Target, a SprT-like family protein from Nitrososphaera: MLRFTRVAEAKFSGEFQERVLKVYGLFPELAEHDIKCGYIRKGMRLLGTARGWTTPKQISLQPNVGRMTIAHELTHLLQGSDGVPHGEKACDIWAVARLPAEMLDEQPYYLLRHWHRERWLRNRVQAKALCERAIGVRRTERNYIKWLSGELRHLK

Starting antibody Fv, with heavy (HC) and light (LC) chains each numbered sequentially: VH: QVQLVQSGAEVKKPGSSVKVSCKASGYTFTNFFISWVRQAPGQGLEYLGYIFPMTGVANYNEKFKGRVTITADKSTSTAYMELSSLRSEDTAVYYCARRPYDRSTKRPAWVWGQGTMVTVSS VL: DVVMTQSPLSLPVTLGQPASISCRSSQSLQIGYNYNGLNWFQQRPGQSPRRLIYKGSNRASGVPDRFSGSGSGTDFTLKISRVEAEDVGVYYCMQSLYPIRTFGQGTKLEIK

Co-folded model of the target and the binder:
């Protein structure tokens, strides 16, 4: 179950807390764990962090980050112990595949850091489908991230 | 204790809809995911989808997308599964199940409803 | 979709003897050192299913130690060291790699 720290409850608007919980609702695997959501001061370099090896498991977020950032940190809690490969690009791929297209409000930073937001919003449906396919192709494709990067390059 | 009680058996015609209820008791309803699974006579288990009742976020097996709707009523602690455009192959026992975390035992424990037989015949 | 394939589909066993059920997935359910997305469920006649094993080898609460799970990657096994009369029923493997689960066809265990 996901709970906010005392500081996070004080610093996050009710609307942002609801955003976090709506994204959490797409991660039923995490229901079997205790999870704390903490606060990161606005202006810090990182928008989010995750600690999947602690009890409780922990994420921390800056206020009002997008749904993609929230999903990225929750996906870190699935790495190794709950079926997602290690690495930041893998985290992005699984997070994009997890979220419905209408929730993909930001480009995945590690996978597509050079994309503008407009290019992402225009292509997010196709990019999500490619990420879903990359997860399946990983079984037979030696370097599935290189394959995926090649496919994504064709989206205009 | 923790209990999921489902609505009674139904007989439906092809092309109609069915809505099965799952009333929860013995725990804080909004805190736990509810899954829906079906089993055709003499066949195996098939996963339909789930809901997180706190937010109403639901997700569905692609096979049933467009025909299945899963909802929750927080005020009555009741989850619902509605299947539309019924076919004879939708004849099955439909189960709700709570996805676990029991803080007192610190162990995952699935709790299943008793099942609801839905028969689709012309 | 992850396809789960069980064998055998029917398993007659002499009371007190061991039983073994195989499950194969169309994708690896093992990622990293720690994740194994394989679950085993038991369904006794006329009853709702119950989980026996999660994450490949962990027994759920109240499951006797004669049940054990093993395997990794795409190949998994449920073993019963000595079959008792109460073990009659259908056994299902299930993948938990994705939020939308898929089950094996089931293995009907019965006493000879």
């Amino acid at each position: 179950m996901l709970r906010f720290t005392r500081v996070a409850e004080a610093k996050f608007s009710g609307e942002f807390q609801e955003r976090v919980l709506k994204v959490y609702g797409l991660f039923p695997e995490l229901a079997e764990h205790d999870i704390k959501c903490g606060y990161i001061r606005k202006g810090m370099r990182l928008l989010g962090t995750a600690r999947g090896w602690t009890t409780p498991k922990q994420i921390s977020l800056q206020p009002n980050v997008g749904r993609m950032t929230i999903a990225h940190e929750l996906t870190h809690l699935l790495q190794g112990s709950d079926g997602v490969p290690h690495g930041e690009k893998a985290c992005d791929i699984w997070a994009v595949a997890r979220l419905p297209a209408e929730m993909l409000d930001e480009q995945p930073y590690y996978l597509l850091r050079h994309w503008h937001r407009e290019r992402w919003l225009r292509n997010r449906v196709q990019a999500k489908a490619l990420c879903e396919r990359a997860i399946g192709v990983r079984r037979t494709e030696r370097n599935y991230i290189k394959w995926l990067s090649g496919e994504l390059r064709h989206l205009k | 204790q923790v209990q999921l009680v489902q609505s009674g058996a139904e007989v439906k015609k092809p092309g109609s809809s069915v809505k099965v209820s799952c009333k929860a008791s013995g725990y804080t309803f909004t805190n736990f995911f509810i899954s829906w699974v079906r089993q055709a006579p003499g066949q195996g288990l098939e996963y339909l989808g789930y809901i997180f009742p706190m937010t109403g976020v639901a997700n569905y097996n692609e096979k049933f997308k467009g025909r299945v709707t899963i909802t929750a009523d927080k005020s009555t602690s009741t989850a619902y599964m509605e299947l539309s455009s019924l076919r004879s192959e939708d004849t099955a026992v439909y189960y709700c199940a709570r996805r676990p975390y029991d803080r007192s035992t610190k162990r995952p424990a699935w709790v299943w409803g008793q099942g609801t037989m839905v028969t689709v015949s012309s | 979709d992850v396809v789960m394939t069980q064998s055998p589909l029917s398993l007659p066993v002499t009371l007190g003897q061991p039983a073994s059920i195989s499950c194969r997935s169309s994708q690896s359910l093992q990622i990293g050192y720690n994740y194994n997305g394989l679950n085993w469920f038991q369904q006794r006649p006329g009853q709702s299913p119950r989980r026996l094993i999660y994450k490949g080898s962990n027994r759920a609460s109240g499951v006797p130690d004669r049940f054990s799970g093993s395997g990794s990657g795409t190949d998994f096994t449920l073993k019963i060291s000595r079959v008792e009369a109460e073990d009659v029923g259908v056994y299902y493997c299930m993948q938990s790699l994705y939020p939308i689960r898929t089950f094996g066809q089931g293995t009907k265990l019965e006493i000879k």

None of these binders was made or tested, so all structures and binding effects are predictions.

## Trial 1

Q: What does HC Phe52→Val + LC Tyr98→Phe do to the starting design, the first parent?

A: The pair is predicted to weaken binding greatly. In the parent, HC Phe52 lies against target Tyr24 and Gly25 on a helix, and LC Tyr98 touches target Ile135. Valine may be too short to cover the helix, but the variant cannot be placed reliably, so neither change can be singled out.

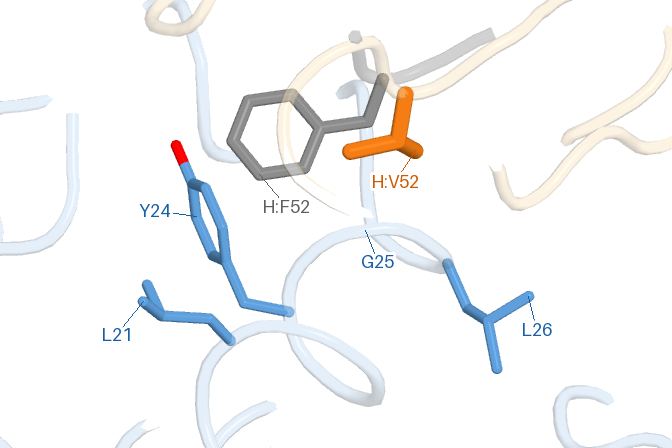
HC Phe52→Val overlaid on the parent's pose, with the old side chain gray, the new one orange, and target Leu21, Tyr24 and Gly25 blue. Each close-up shows one of several predicted models, with close polar atoms joined by dashes; only those that persist from model to model count as bonds in the text.

## Trial 2

Q: How does HC Tyr50→Phe + HC Arg103→Phe compare with the parent?

A: It is computed to be highly unfavorable. HC Tyr50 rests on target Pro28, while HC Arg103 sits near the like charge of target Arg3. Any relief from removing that charge appears outweighed, though no dependable structure shows how.

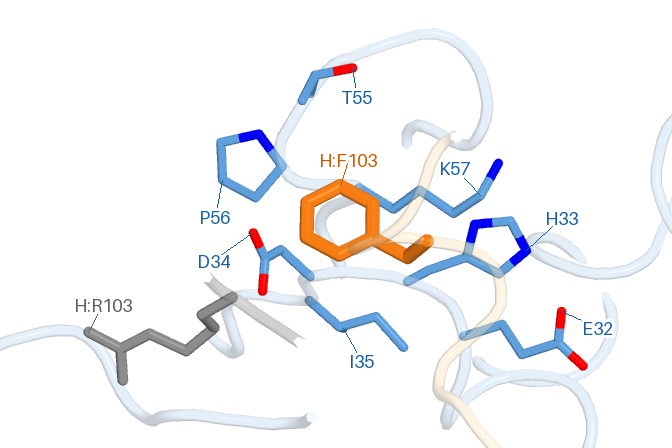
HC Arg103→Phe overlaid on the parent's pose, with target Glu32, His33 and Asp34.

## Trial 3

Q: What follows from HC Tyr50→Asp + HC Val57→Asn?

A: These changes are predicted to impair binding severely. HC Tyr50 covers target Pro28, and HC Val57 fits against target Lys22, Gly25 and Leu26. The new contacts are uncertain, but small polar side chains probably suit this largely nonpolar patch poorly.

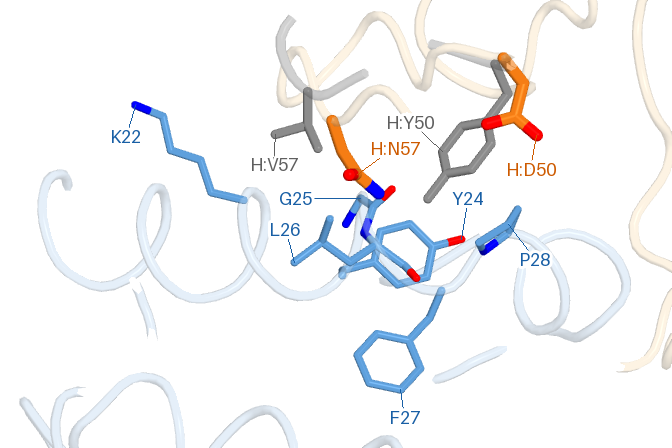
HC Tyr50→Asp + HC Val57→Asn overlaid on the parent's pose, with target Lys22, Gly25, Leu26 and Pro28.

## Trial 4

Q: How does HC Phe33→Leu + LC Pro99→Arg fare?

A: Binding is predicted to weaken sharply. HC Phe33 spans target Tyr24, Gly25, Pro28 and Ala31, and LC Pro99 meets target Pro28 and Arg98. Leucine offers less surface, and the new arginine could repel target Arg98, but the variant has no trustworthy pose to confirm either idea.

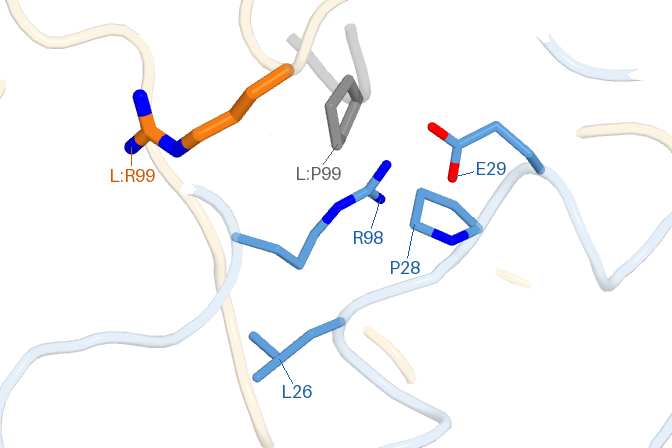
LC Pro99→Arg overlaid on the parent's pose, with target Pro28, Glu29 and Arg98.

## Trial 5

Q: What is the effect of HC Tyr50→Phe + HC Met54→Phe?

A: The combination is computed to be strongly unfavorable, so the starting design remains the parent. It removes a hydroxyl near target Pro28 and replaces a flexible side chain on target Leu21 with a rigid ring. The resulting arrangement is unclear. Trial 2 shares HC Tyr50→Phe, which suggests that the hydroxyl matters, although neither trial isolates it.

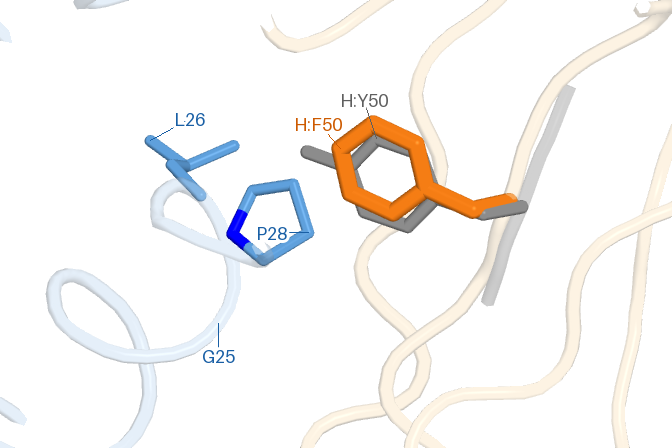
HC Tyr50→Phe with target Gly25, Leu26 and Pro28.

## Trial 6

Q: What happens with HC Arg99→Phe + HC Pro100→Gly?

A: The pair is predicted to strengthen binding greatly, and this variant becomes the parent. HC Arg99 touches target Pro28 and forms a salt bridge with target Glu32. Phenylalanine gives up the bridge but covers target Pro28 and Ala31, a nonpolar surface that plausibly suits a ring better.

HC position 100 only grazes the target with either residue, though glycine may let the loop adjust, so the credit cannot be divided. Elsewhere, HC Arg103 gains contact with target Met1 and Arg3, while LC Ser26 loses a hydrogen bond to target Arg139 and LC Ile31 leaves target Val84 and Pro85.

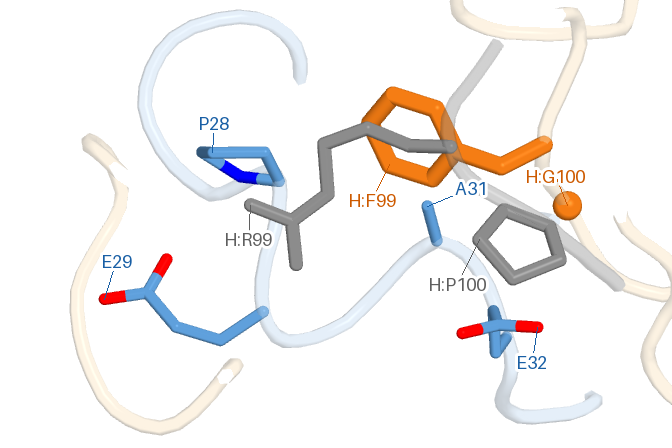
HC Arg99→Phe + HC Pro100→Gly with target Pro28, Ala31 and Glu32.

## Trial 7

Q: How does HC Gly100→Asn + LC Ser96→Gly affect binding?

A: It is predicted to impair binding. Before and after, HC position 100 only brushes target Ala31 and Glu32, and LC position 96 scarcely reaches target Glu29. The contacts do not explain the result.

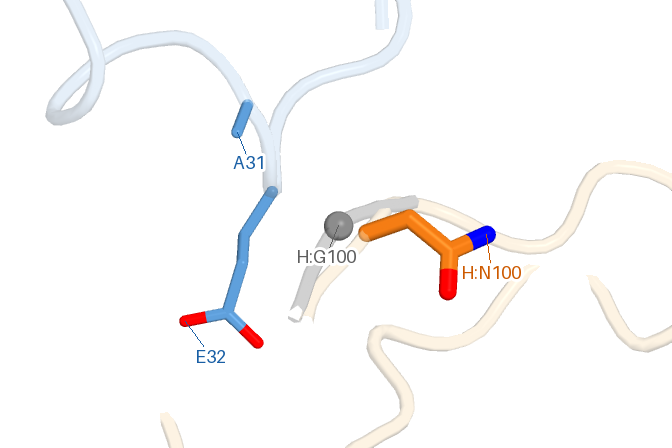
HC Gly100→Asn with target Ala31 and Glu32.

## Trial 8

Q: What comes of HC Phe33→Trp + LC Tyr35→Arg?

A: This pair is computed to be unfavorable. Tryptophan covers the same target residues as phenylalanine, so its bulk adds no new partner. LC Tyr35 leans on target His33, whereas arginine finds no lasting contact, and HC Arg103 also loses target Met1. Either loss could contribute.

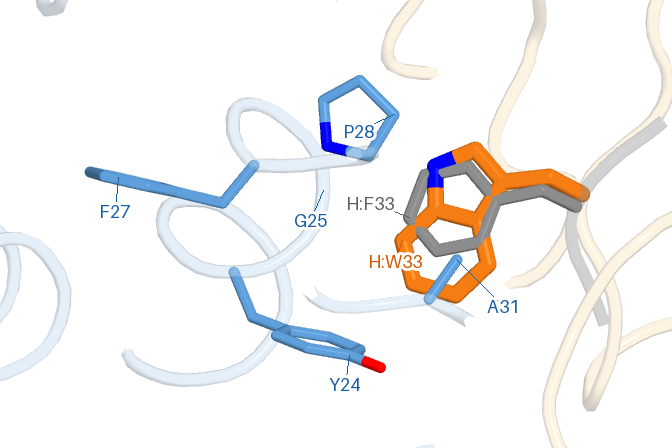
HC Phe33→Trp with target Tyr24, Gly25, Pro28 and Ala31.

## Trial 9

Q: Where does HC Trp110→Phe + LC Ile31→Asn stand against the parent?

A: Binding is predicted to stay about the same, and the parent is kept. HC position 110 loses a faint contact with target Glu32. LC Ile31 skims the target loop from Gly80 to Asp82, while asparagine hydrogen-bonds to the backbone of target Leu78. The effects may cancel, or both may be small.

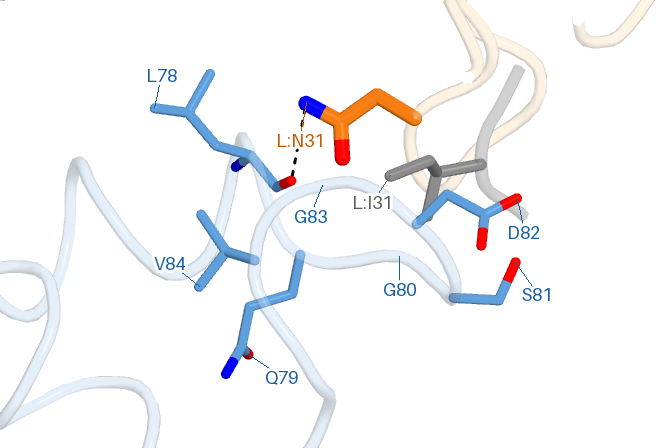
LC Ile31→Asn with target Leu78 through Val84.

## Trial 10

Q: What does HC Thr55→Trp + LC Ile31→His do?

A: Together they are predicted to weaken binding greatly. HC Thr55 sits against target Leu21 and Lys22, whereas tryptophan touches target Lys22 and Met103. HC Tyr50 loses the hydrogen bond it makes to the target Gly25 backbone in this parent, and HC Val57 leaves that glycine too. The large ring may dislodge its neighbors from the helix, a cost that the contact between LC His31 and target Ser81 apparently cannot offset.

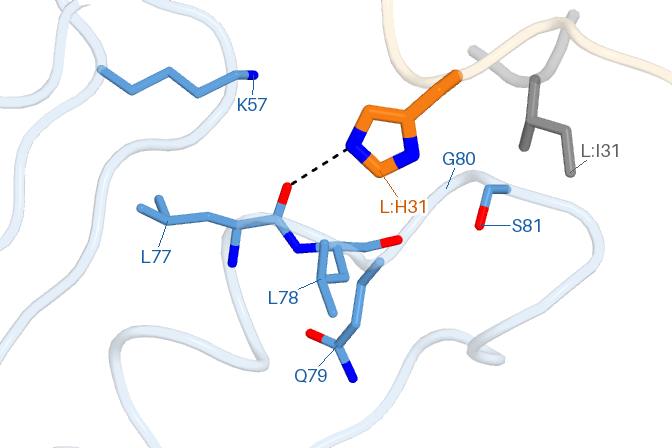
LC Ile31→His, with the parent overlaid on the variant's pose, near target Leu78, Gly80 and Ser81.

## Trial 11

Q: How does HC Phe52→Leu + LC Tyr35→Phe turn out?

A: The variant is computed to be unfavorable. HC Phe52 now reaches target Leu21, Tyr24 and Gly25, and leucine keeps only the latter two. LC Phe35 retains target His33 and adds target Leu78, so reduced coverage of the helix by HC position 52 seems the likelier cause.

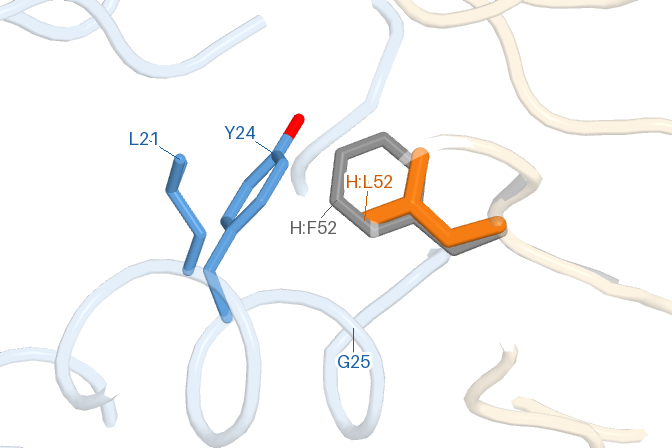
HC Phe52→Leu with target Leu21, Tyr24 and Gly25.

## Trial 12

Q: What results from HC Phe33→Leu + LC Ile31→Asn?

A: These changes are predicted to impair binding severely. Leucine keeps target Pro28 and Ala31 but loses target Tyr24 and Gly25. LC Asn31 meets target Ser81, HC Trp110 gains a hydrogen bond to target Glu32, and HC Arg103 leaves target Met1. Since LC Ile31→Asn is tolerated in trial 9, the missing ring probably accounts for most of the cost.

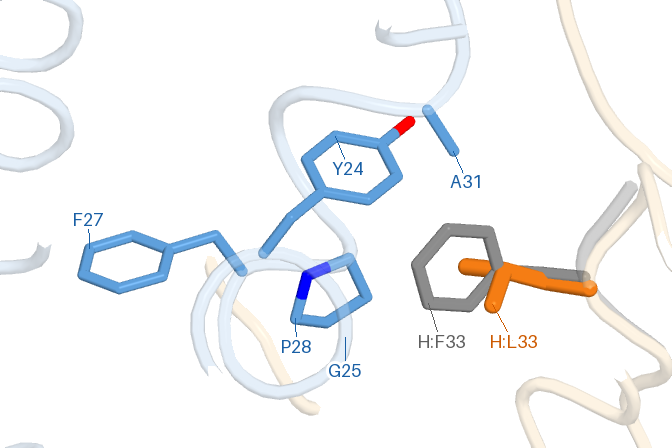
HC Phe33→Leu with target Tyr24, Gly25, Pro28 and Ala31.

## Trial 13

Q: How does HC Arg103→Tyr + LC Arg101→Trp compare?

A: It is computed to be roughly neutral, so neither change is carried forward. Tyrosine keeps contact with target Met1 and Arg3, removes the like-charge pairing, and hydrogen-bonds to target Arg3, Asp34 and the Met1 backbone. LC Trp101 settles on target Pro28, which arginine only grazes. The richer contacts do not explain the unchanged outcome, though new hydrogen bonds often merely replace bonds to water.

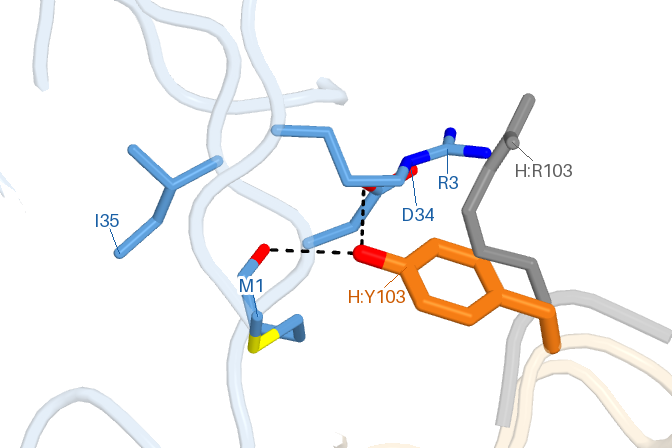
HC Arg103→Tyr with target Met1, Arg3 and Asp34.

## Trial 14

Q: What is the outcome of HC Phe52→Leu + HC Tyr101→Met?

A: Binding is predicted to weaken sharply. HC Leu52 again misses target Leu21. Methionine preserves the backbone hydrogen bond with target Ala31 and the contacts with target Glu32 and His33, but loses target Asp34. The drop exceeds that in trial 11, suggesting that HC Tyr101 contributes, although that trial also alters the LC.

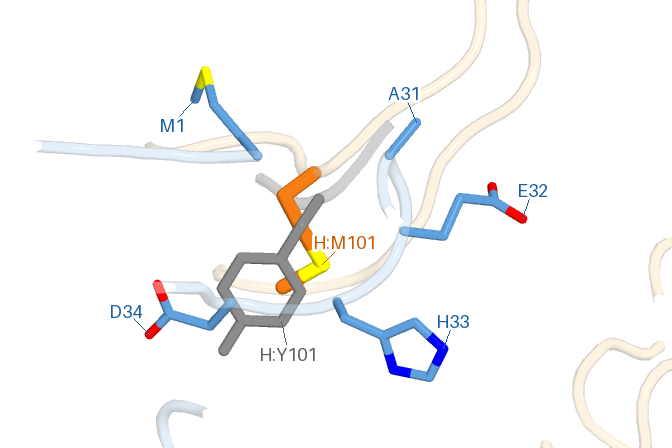
HC Tyr101→Met with target Ala31 through Asp34.

## Trial 15

Q: How does LC Tyr35→His + LC Leu97→Gly fare?

A: The pair is predicted to improve binding, and the variant becomes the parent. Histidine keeps the contact with target His33, while glycine gives up leucine's contact with target Asp82. LC Gln30 now lies against target Ser81 and forms a backbone hydrogen bond with target Asp82, and LC Ile31 reaches target Leu78. Removing leucine may let the two loops approach, but neither change is tried alone.

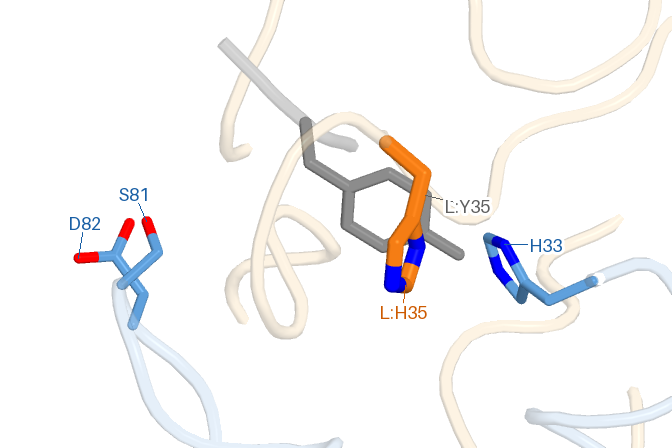
LC Tyr35→His with target His33, Ser81 and Asp82.

## Trial 16

Q: What happens with LC Tyr33→His + LC Gly97→His?

A: This is predicted to weaken binding. LC Tyr33 covers target Gly52, Trp53 and Gly80 and makes a backbone hydrogen bond to target Lys57, whereas the smaller histidine retains only target Trp53. LC His97 hardly engages the target, and LC Gln30 loses its packing on target Ser81 and its backbone bond with target Asp82. Lost coverage and added bulk may both matter.

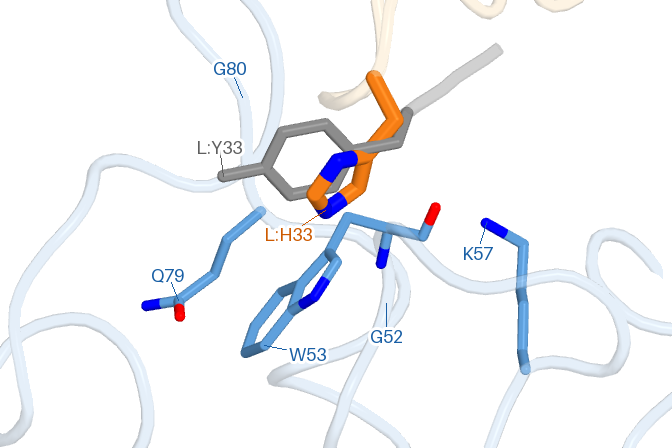
LC Tyr33→His with target Gly52, Trp53, Lys57 and Gly80.

## Trial 17

Q: What is the effect of HC Tyr50→Pro + LC Gly97→Pro?

A: The pair is computed to be unfavorable. HC Pro50 still touches target Pro28 but cannot donate a hydrogen bond to target Gly25. HC Asn59 takes over that bond, perhaps softening the loss, while HC Phe99 leaves target Pro28. LC Pro97, like glycine, only brushes target Glu29, yet LC Gln30 loses its packing on target Ser81 and its backbone bond with target Gly83. Either change could be responsible.

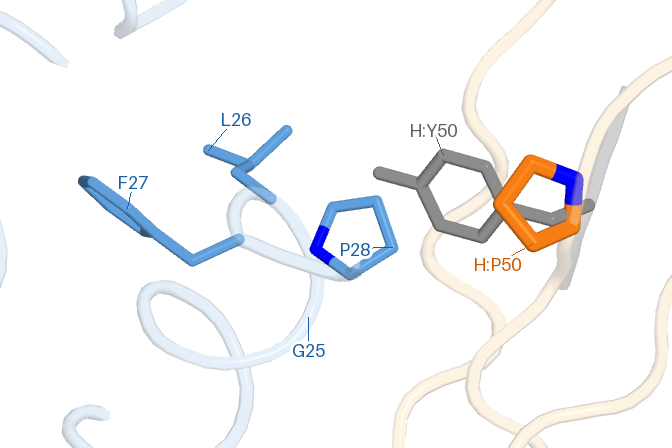
HC Tyr50→Pro with target Gly25 through Pro28.

## The best design and what the target favors

The best design comes from trial 15 and carries HC Arg99→Phe + HC Pro100→Gly + LC Tyr35→His + LC Leu97→Gly. Together these are predicted to strengthen binding greatly over the start, with a confidently modelled interface.

Its sequence: VH: QVQLVQSGAEVKKPGSSVKVSCKASGYTFTNFFISWVRQAPGQGLEYLGYIFPMTGVANYNEKFKGRVTITADKSTSTAYMELSSLRSEDTAVYYCARFGYDRSTKRPAWVWGQGTMVTVSS VL: DVVMTQSPLSLPVTLGQPASISCRSSQSLQIGYNHNGLNWFQQRPGQSPRRLIYKGSNRASGVPDRFSGSGSGTDFTLKISRVEAEDVGVYYCMQSGYPIRTFGQGTKLEIK

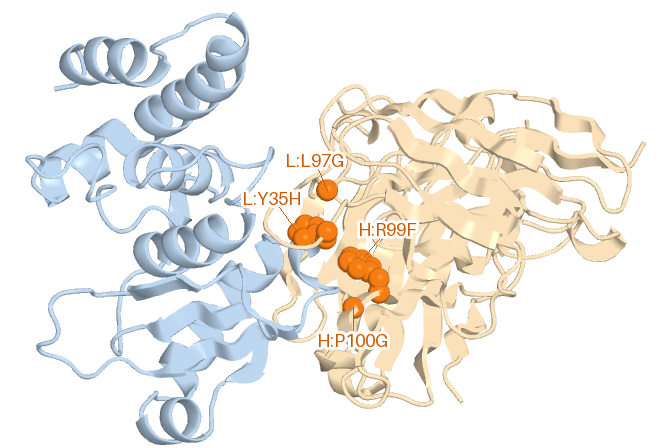
The whole final complex, with the target pale blue, the binder pale orange, and side chains that differ from the start as orange spheres.

The predictions favor aromatic coverage of the target from Leu21 to Asp34. HC Phe33, Phe52 and Phe99 supply nonpolar rings, HC Tyr50 adds a hydrogen bond to the target backbone, and HC Tyr101 extends along target Glu32 to Asp34. Compact HC Thr55, HC Val57 and LC Pro99 line the edges.

On the LC, they favor tyrosine at 33 against target Trp53, and histidine at 35 paired with glycine at 97, a combination that appears to let LC Gln30 bond to the target backbone at Asp82 and Gly83. HC position 103 and LC position 101 seem more permissive, jointly accepting aromatic residues with no predicted gain.

Judging from paired changes, the predictions argue against replacing the central HC rings with aliphatic or small polar side chains, removing the HC Tyr50 hydroxyl, adding bulk at HC 55, HC 100 or LC 97, and placing arginine at LC 35 or LC 99.